# Designing a minibinder for a phage integrase

The starting design is a 63-residue helical minibinder that lies against a phage integrase from Pseudomonadota, mainly through its second helix. The target sequence may represent just one domain.

Target: MVFYTIEPRTPFMLSLAYDCALRREELCSVATGDIDPSRRLLTVRAETTKTKRGRVVPYSVVTGELYFLWLAERRQLNTSRGPLFLSYSCRNRTAPITRWTWSKIVRSLAMQAGLPQLSTHTFRHLCLTDLARADWDIHEIATFAGHQSIQSTLLYIHLSARDLTEKFNAGMASIHEHRLHNLKGDNTDGNEN

Starting design: MKKKYEELAIEKARELASKYSGYKAERAFLAYIFALSLVYLYGDDDDDEVEERIFSFFSLLNQ

Here is the predicted structure of the unmutated complex.
């Protein structure tokens, strides 16, 4: 199997797609002006979305490190403002990466891992699933994802029954510990070792 | 160094992909992609810390 060579552009695109739950079209349309690196915020412009609604989403410290590595490489290709993710075509280094080129890269990586069913949408799905498991409420997830209707977000909330028991146990732990302490008597706090 | 780490990342990912399904298999894919990306950026260094960083995402799957 011929191993696909990962360009420096690829690790940043992967990390950004997961962190910000980006659709393929949104990721490939990111412009240099959409990133605020001091706050680690990405603006997803309305015209690049299915719903024609823009949003601002944060990204992780790791993605921020990858951003600066990509920016150093990007400067060697093209110093102008415009598409953040440039084509490596020798004819046109000012053109954005196409969504089809990106899909090919992701498919190649998925096939190498033995998971040929996975796609560019997998990163968005994983992020939204992880937010739901981190106890984000449905409206926060919908805003983050750019969902016009919370019905799309409900797919992720249905993970919740096992997670609800875990939330109860974790959230109520200090209350239950306090109740047990009071049942044991009034002279045991802080004086016992 | 890169080639050794690439082969190890692929082996780890395929092992987890065969063992898990659904969400955990998707997490294994994420870990593989991140590890492979770090191999191409840092995999030529002879630093033990680099190996740990490259494969740290696989450890997160076990938590």
């Amino acid at each position: 199997m011929v191993f696909y060579t990962i360009e420096p552009r690829t690790p940043f695109m992967l990390s950004l797609a997961y962190d910000c739950a980006l659709r393929r079209e949104e990721l490939c349309s990111v412009a240099t002006g959409d990133i605020d690196p001091s706050r680690r915020l990405l603006t997803v412009r309305a015209e690049t979305t299915k719903t024609k609604r823009g949003r601002v989403v944060p990204y992780s410290v790791v993605t921020g490190e990858l951003y600066f590595l990509w920016l150093a490489e990007r400067r060697q290709l093209n110093t102008s403002r415009g598409p953040l993710f440039l084509s490596y075509s020798c004819r046109n280094r000012t053109a954005p990466i196409t969504r089809w080129t990106w899909s090919k890269i992701v498919r190649s990586l998925a096939m190498q891992a033995g998971l040929p069913q996975l796609s560019t949408h997998t990163f968005r799905h994983l992020c939204l699933t992880d937010l739901a498991r981190a106890d984000w409420d449905i409206h926060e997830i919908a805003t983050f994802a750019g969902h016009q209707s919370i019905q799309s977000t409900l797919l992720y909330i249905h993970l919740s029954a096992r997670d609800l028991t875990e939330k109860f146990n974790a959230g109520m732990a200090s209350i239950h510990e306090h109740r047990l302490h009071n049942l044991k008597g009034d002279n045991t706090d802080g004086n016992e070792n | 160094m890169k080639k050794k780490y690439e082969e190890l990342a692929i082996e780890k990912a395929r092992e987890l992909a065969s063992k898990y399904s659904g969400y955990k298999a998707e997490r294994a894919f994420l870990a593989y992609i991140f590890a492979l990306s770090l191999v191409y950026l840092y995999g030529d260094d002879d630093d033990d810390e680099v190996e740990e960083r490259i494969f740290s995402f696989f450890s997160l799957l076990n938590q």

Midway along binder helix 2, F29 and I33 meet a hydrophobic patch that includes target L14, L109, L115 and F123. At one end of that helix, binder R27 forms a salt bridge with target D130, while helix 1 reaches target F3, Q112 and A113.

All structures and binding outcomes here come from computer prediction, and none is measured. Every swap is in the binder, and each trial is built on and compared with the best design so far.

## Trial 1: Y32I

Y32, in helix 2, rests against target L109 and A113. Can you say whether the binder is predicted to attach better after Y32I?

Result: No, it is predicted to attach less well, and the swap is dropped. The model finds no reliable placement for the binder. A short, branched isoleucine probably cannot cover the surface that a flat ring does.

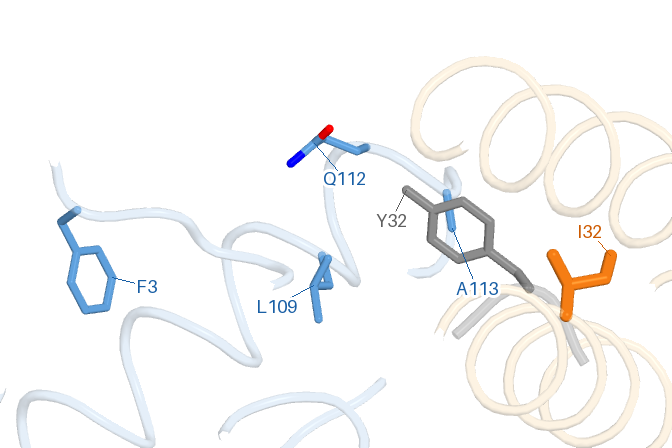
Y32I beside target L109, Q112 and A113, with the old side chain gray, the new one orange and target residues blue. These views use one predicted model apiece and draw its polar contacts as dashes; the text follows the consensus of the predictions, so the two can differ.

## Trial 2: E6F, E26P and I33Y

E6, in helix 1, touches target F3. In helix 2, E26 meets target T122 and L126, and I33 meets target L14 and F123. If I introduce these swaps, does predicted binding go down?

Result: Yes, it drops, and the set is discarded. The binder's position becomes uncertain. Proline can disrupt a helix and tyrosine brings a hydroxyl into a greasy patch, but no single swap can be blamed.

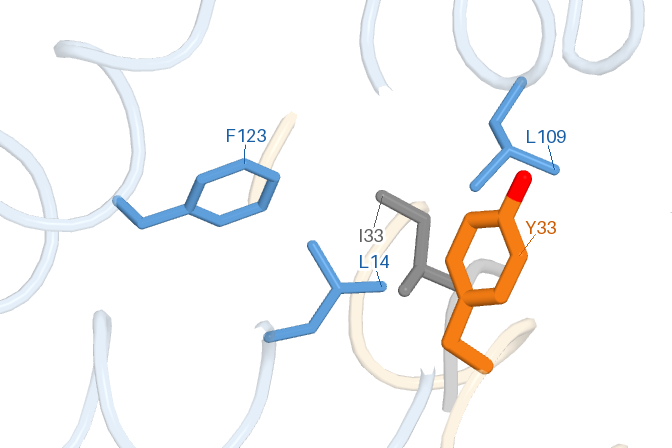
I33Y with target L14, L109 and F123.

## Trial 3: Y23E, V39I and N62D

Y23, in helix 2, lies against target L126, T129 and R133 and hydrogen-bonds to target D130. V39 in helix 2 and N62 in helix 3 make no lasting target contact. Are these swaps good or bad for predicted binding?

Result: Good, by a large predicted margin, and all three carry forward. E23 forms a salt bridge with target R133, and binder R27 gains contact with target L126. I39 and D62 make no lasting contact, so the charge pair is the likeliest explanation, though it is not tested alone.

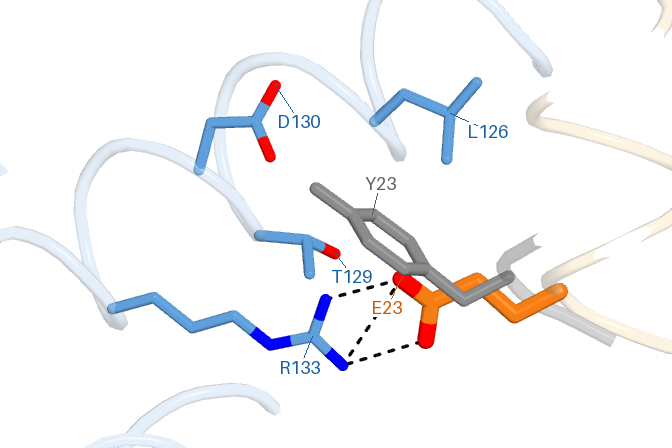
Y23E with target L126, T129, D130 and R133.

## Trial 4: R53K

R53, in helix 3, has no stable contact with the target. Is the binder expected to attach better after R53K?

Result: No, predicted attachment is about as before, and R53 stays. Lysine keeps the charge and also stays off the interface, which probably explains the lack of effect.

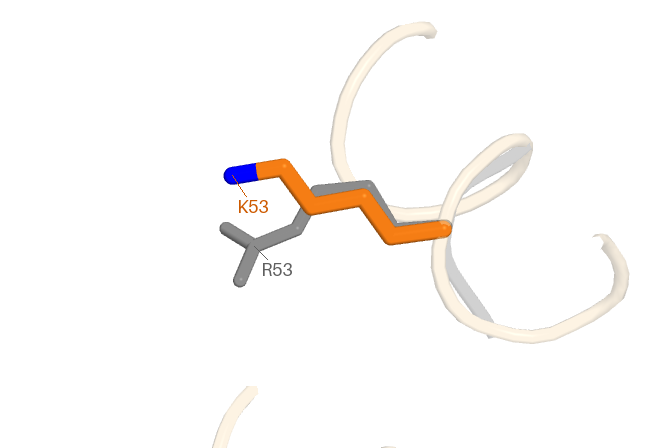
R53K, with no target residue close enough to draw.

## Trial 5: R14L, S37F and Y40N

R14, in helix 1, hydrogen-bonds to the backbone of target Q112 and touches target A113. In helix 2, S37 grazes target P11, S15, V62 and L66, while Y40 meets target I6, P11 and L69. If I make these swaps, does modelled binding fall?

Result: Yes, it falls sharply, and none is kept. No dependable binding arrangement emerges. Leucine cannot make arginine's side-chain hydrogen bond, phenylalanine may crowd position 37, and asparagine may be too polar for position 40. Any of these could contribute.

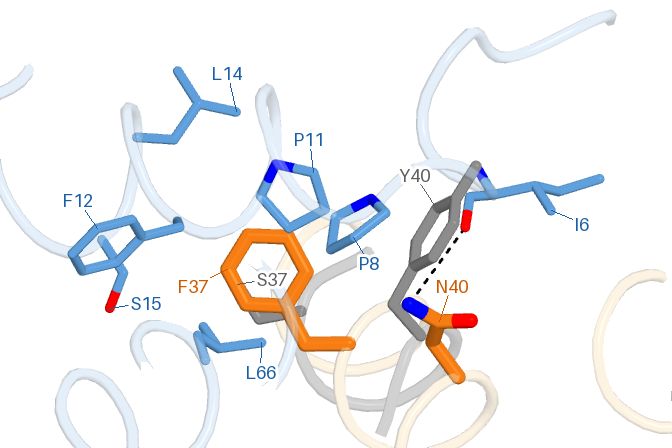
Y40N and S37F with target I6, P8, P11, S15 and L66.

## Trial 6: R14K, E26D and I33F

R14 bonds to the backbone of target Q112, E26 leans on target T122 and L126, and I33 sits against target L14 and F123. Good or bad for computed binding?

Result: Bad. Predicted binding weakens, and the swaps are set aside. K14 touches target A113 but loses the hydrogen bond, D26 keeps the same partners, and F33 adds target L109. The lost bond or the bulkier ring might matter, but their effects cannot be separated.

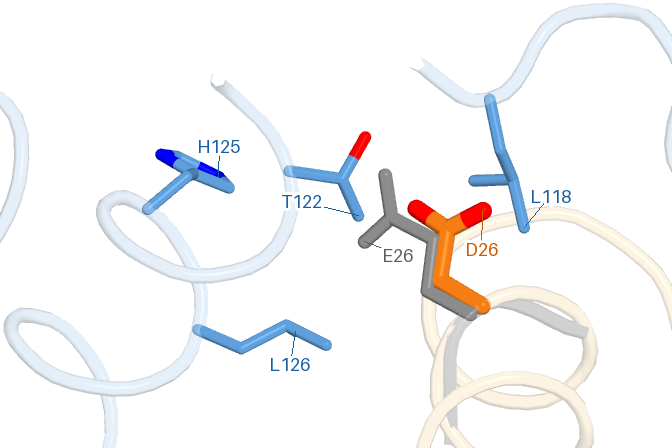
E26D with target L118, T122, H125 and L126.

## Trial 7: R14Y, A25N and R27I

R14 meets target Q112 and A113. In helix 2, A25 brushes target L115 and L118, while R27 touches target L126 and pairs with target D130, close to the like charge of target R133. Would you expect the modelled binder to attach better after these swaps?

Result: No, it is predicted to attach far less well, and the set is dropped. The model cannot place it with confidence. Removing both arginines sacrifices a salt bridge and probably a backbone hydrogen bond, and asparagine may suit the nearby leucines poorly.

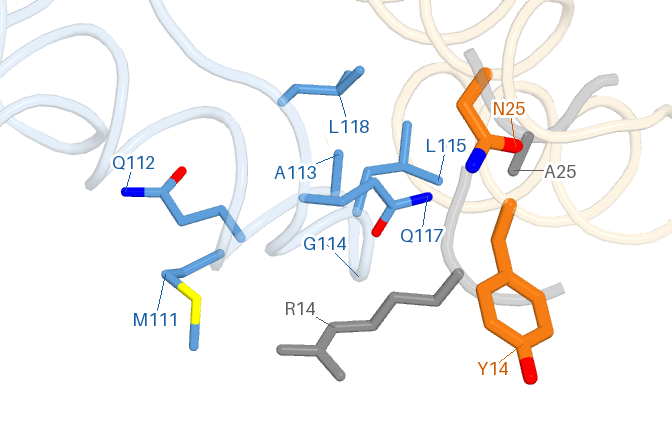
R14Y and A25N with target Q112, A113, L115 and L118.

## Trial 8: Y40T

Y40, late in helix 2, lies against target I6, P11 and L69. So if I introduce Y40T, does predicted binding go down?

Result: No, it goes up greatly in the prediction, and T40 carries forward. Threonine nestles against target P8, P11 and L66. Binder E6 also gains contact with target F3 and T5, including a hydrogen bond to the latter's backbone. A compact side chain with a methyl group seems to fit here, perhaps letting the target's N-terminal loop settle against helix 1.

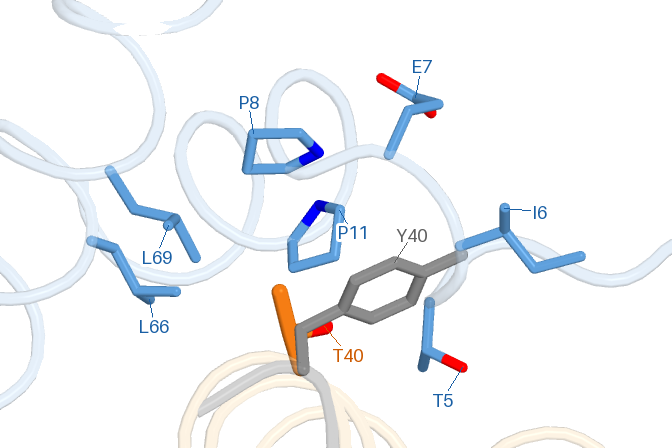
Y40T with target I6, P8, P11, L66 and L69.

## Trial 9: A13S, R14K and Y32F

A13, in helix 1, touches target A113. R14 now bonds to the backbone of target M111 and Q112, and Y32 covers target L109 and A113. Are these swaps good or bad for expected binding?

Result: Neither. Predicted binding is about level, and they are not adopted. S13 bonds to the backbone of target A113, K14 only skims that region, and F32 keeps tyrosine's partners. Arginine's bonds appear dispensable in this combination, possibly because serine supplies another.

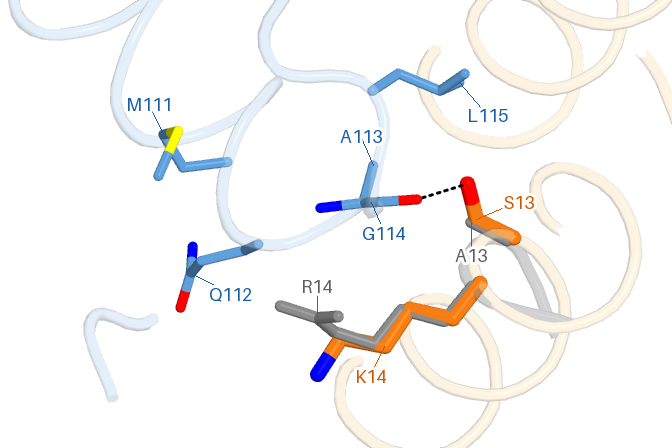
R14K and A13S with target M111, Q112, A113 and G114.

## Trial 10: K3E, Y32F and S37A

K3, in helix 1, touches target F3 and I6. Y32 meets target L109 and A113, and S37 lightly contacts target P11, S15, V62 and L66. Can you tell whether predicted attachment improves with these swaps?

Result: No, the prediction is much as before, and the best design so far stands. E3 and F32 keep the same partners, and A37 still makes only glancing contact. Position 3 seems to tolerate either charge, and at position 32 the ring seems to matter more than the hydroxyl.

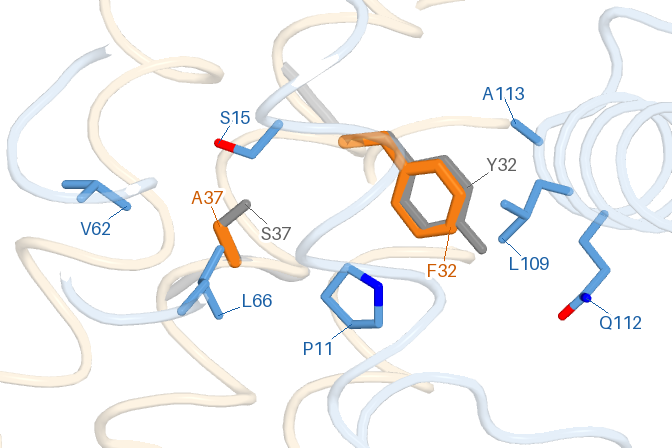
Y32F and S37A with target P11, V62, L66, L109 and A113.

## Trial 11: A13F, I33W and S37Y

A13 touches target A113, I33 meets target L14 and F123, and S37 sits just within reach of target P11, S15, V62 and L66. If I put in these aromatics, does computed binding decline?

Result: Yes, it is predicted to decline steeply, and all are discarded. The model settles on no convincing complex. Each swap adds considerable bulk, so crowding is plausible, though its source is unresolved.

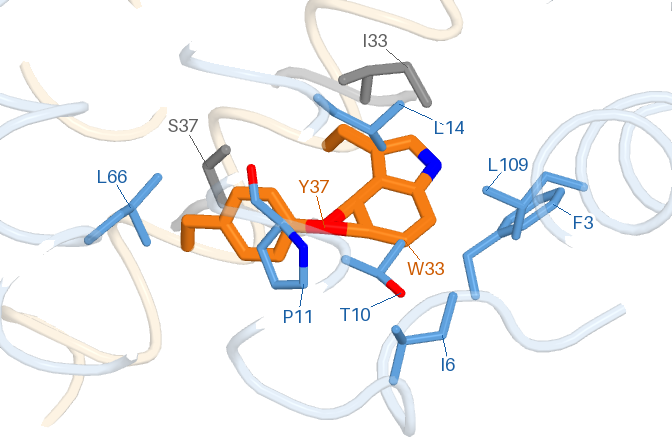
I33W and S37Y with target P11, L14, L66 and L109.

## Trial 12: M1S

Binder M1, ahead of helix 1, makes no persistent target contact. Good or bad for predicted binding: M1S?

Result: Neither good nor bad in the model, so methionine stays. Serine also lies off the interface. Binder E26 picks up contact with target L118, with no evident benefit.

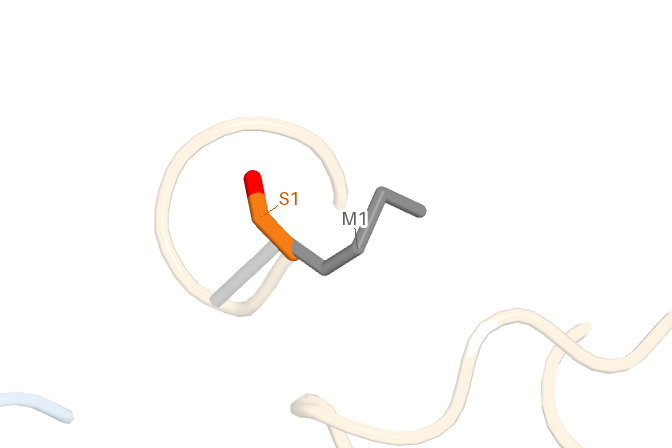
M1S, with no target residue near enough to show.

## Trial 13: E26G

E26, early in helix 2, rests on target T122 and L126. Does the model have the binder attaching better after E26G?

Result: No, it has it attaching less well, and E26 is retained. Glycine scarcely reaches target L126. Farther away, binder T40 gains target I6, but binder E6 loses its hold on target T5. Glycine probably costs both side-chain packing and helix stability.

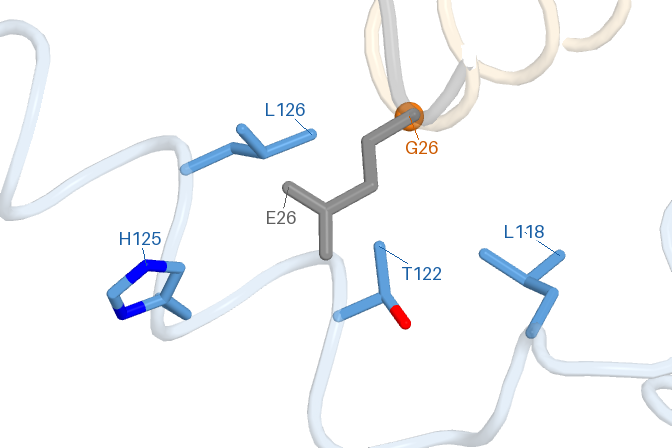
E26G with target L118, T122, H125 and L126.

## Trial 14: A13S

A13 sits in helix 1 against target A113. If I introduce A13S alone, does predicted binding drop?

Result: No, it holds steady in the model, and alanine stays. Serine adds a hydrogen bond to the backbone of target A113, and binder F29 also reaches that residue. The bond may simply replace one that water would otherwise make.

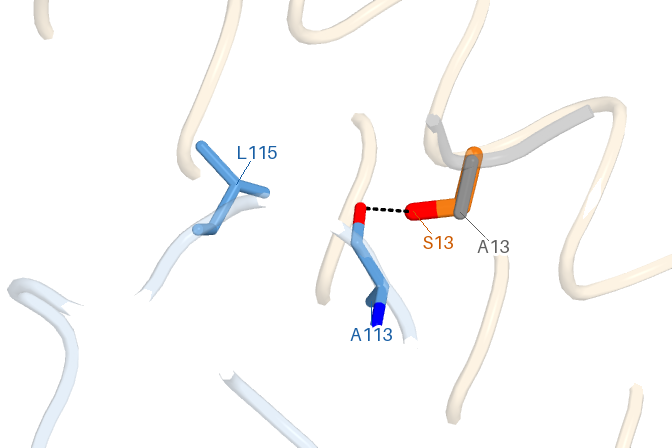
A13S with target A113 and L115.

## Trial 15: L41F

L41, late in helix 2, contacts target E65 and L66. Is L41F good or bad for modelled binding?

Result: Bad. Predicted binding is weaker, and L41 remains. Phenylalanine additionally reaches target L69, but binder L38 loses target V62 and binder Y42 loses its hydrogen bond to target E65. The larger ring may push its neighbours away from the target.

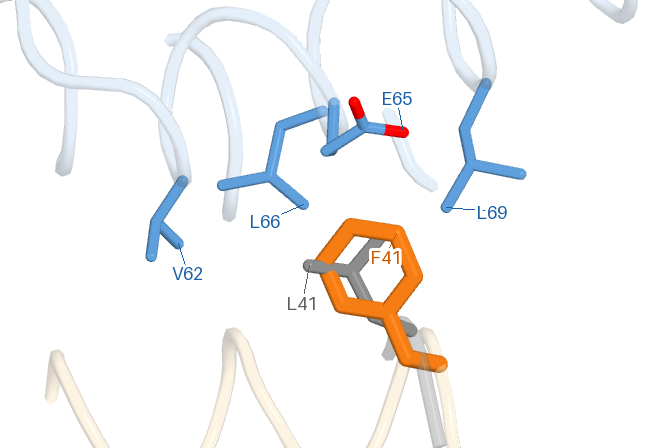
L41F with target V62, E65, L66 and L69.

## Trial 16: L30F

L30, in helix 2, touches target Y18 and L126. Could you say whether the binder is predicted to attach better after L30F?

Result: No, predicted attachment is poorer, and L30 is kept. F30 retains only target Y18, which binder F34 no longer touches. Binder E6 also loses target F3 and its bond to the backbone of target T5. The rigid ring may shift how the whole binder sits.

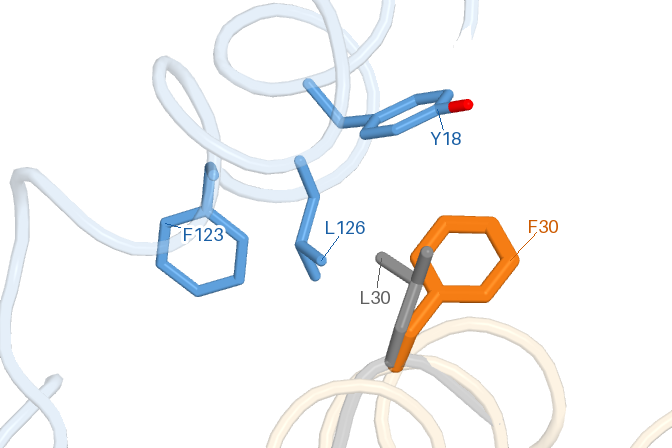
L30F with target Y18, F123 and L126.

## Trial 17: R14M, L36Y and T40A

R14 bonds to the backbone of target M111 and Q112. In helix 2, L36 touches target T5, and T40 meets target P8, P11 and L66. With these swaps, does expected binding go down?

Result: Yes, predicted binding falls a long way, and the set is dropped. M14 keeps only target A113, and A40 only target P11. Y36 reaches target I6, T10, P11 and L14, while binder E6 loses target T5. Lost hydrogen bonds, thinner packing and a displaced target loop could all contribute.

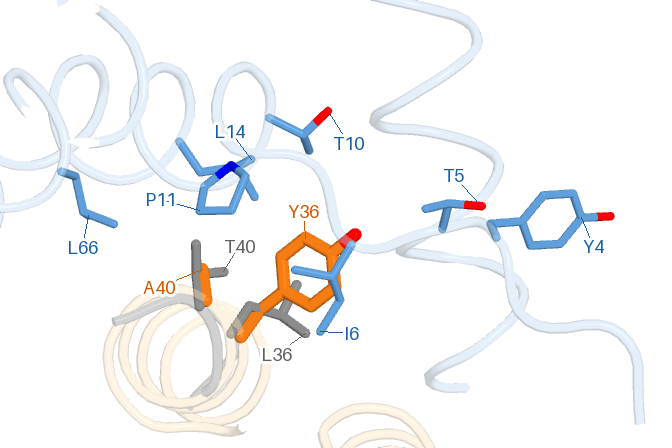
L36Y and T40A with target T5, I6, P11, L14 and L66.

## The final design

The overall best comes from trial 8 and carries Y23E, V39I, Y40T and N62D. It is predicted to bind far better than the start, with a confidently modelled interface.

Final design: MKKKYEELAIEKARELASKYSGEKAERAFLAYIFALSLITLYGDDDDDEVEERIFSFFSLLDQ

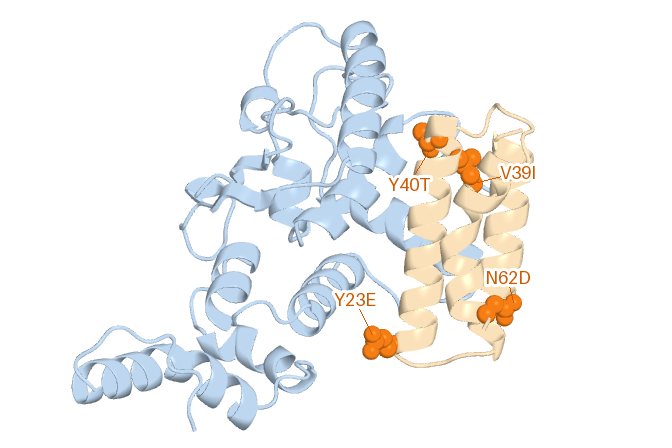
The final complex, with the target pale blue, the binder pale orange and the side chains that differ from the start as orange spheres.

## What this target wants

The predictions favor a hydrophobic face on binder helix 2. F29, never varied, and I33 cover the patch around target F123. Leucine is preferred to phenylalanine at binder positions 30 and 41, and position 32 favors an aromatic ring against target L109 and A113. At position 40, compact threonine suits target P8, P11 and L66 far better than tyrosine does.

At the polar edge, they favor binder E23 opposite target R133 and binder R27 opposite target D130, although neither is tested alone. Binder E26 supplies packing against target T122 and L126. In helix 1, E6 and R14 bond to the target's backbone, though lysine is tolerated at position 14 in one combination.

The predictions argue against glycine at binder position 26 and, less certainly because the swaps come in groups, against proline there, aromatics at 33 and 37, and nonpolar replacements for R14. An added contact is worth judging by what its neighbours lose.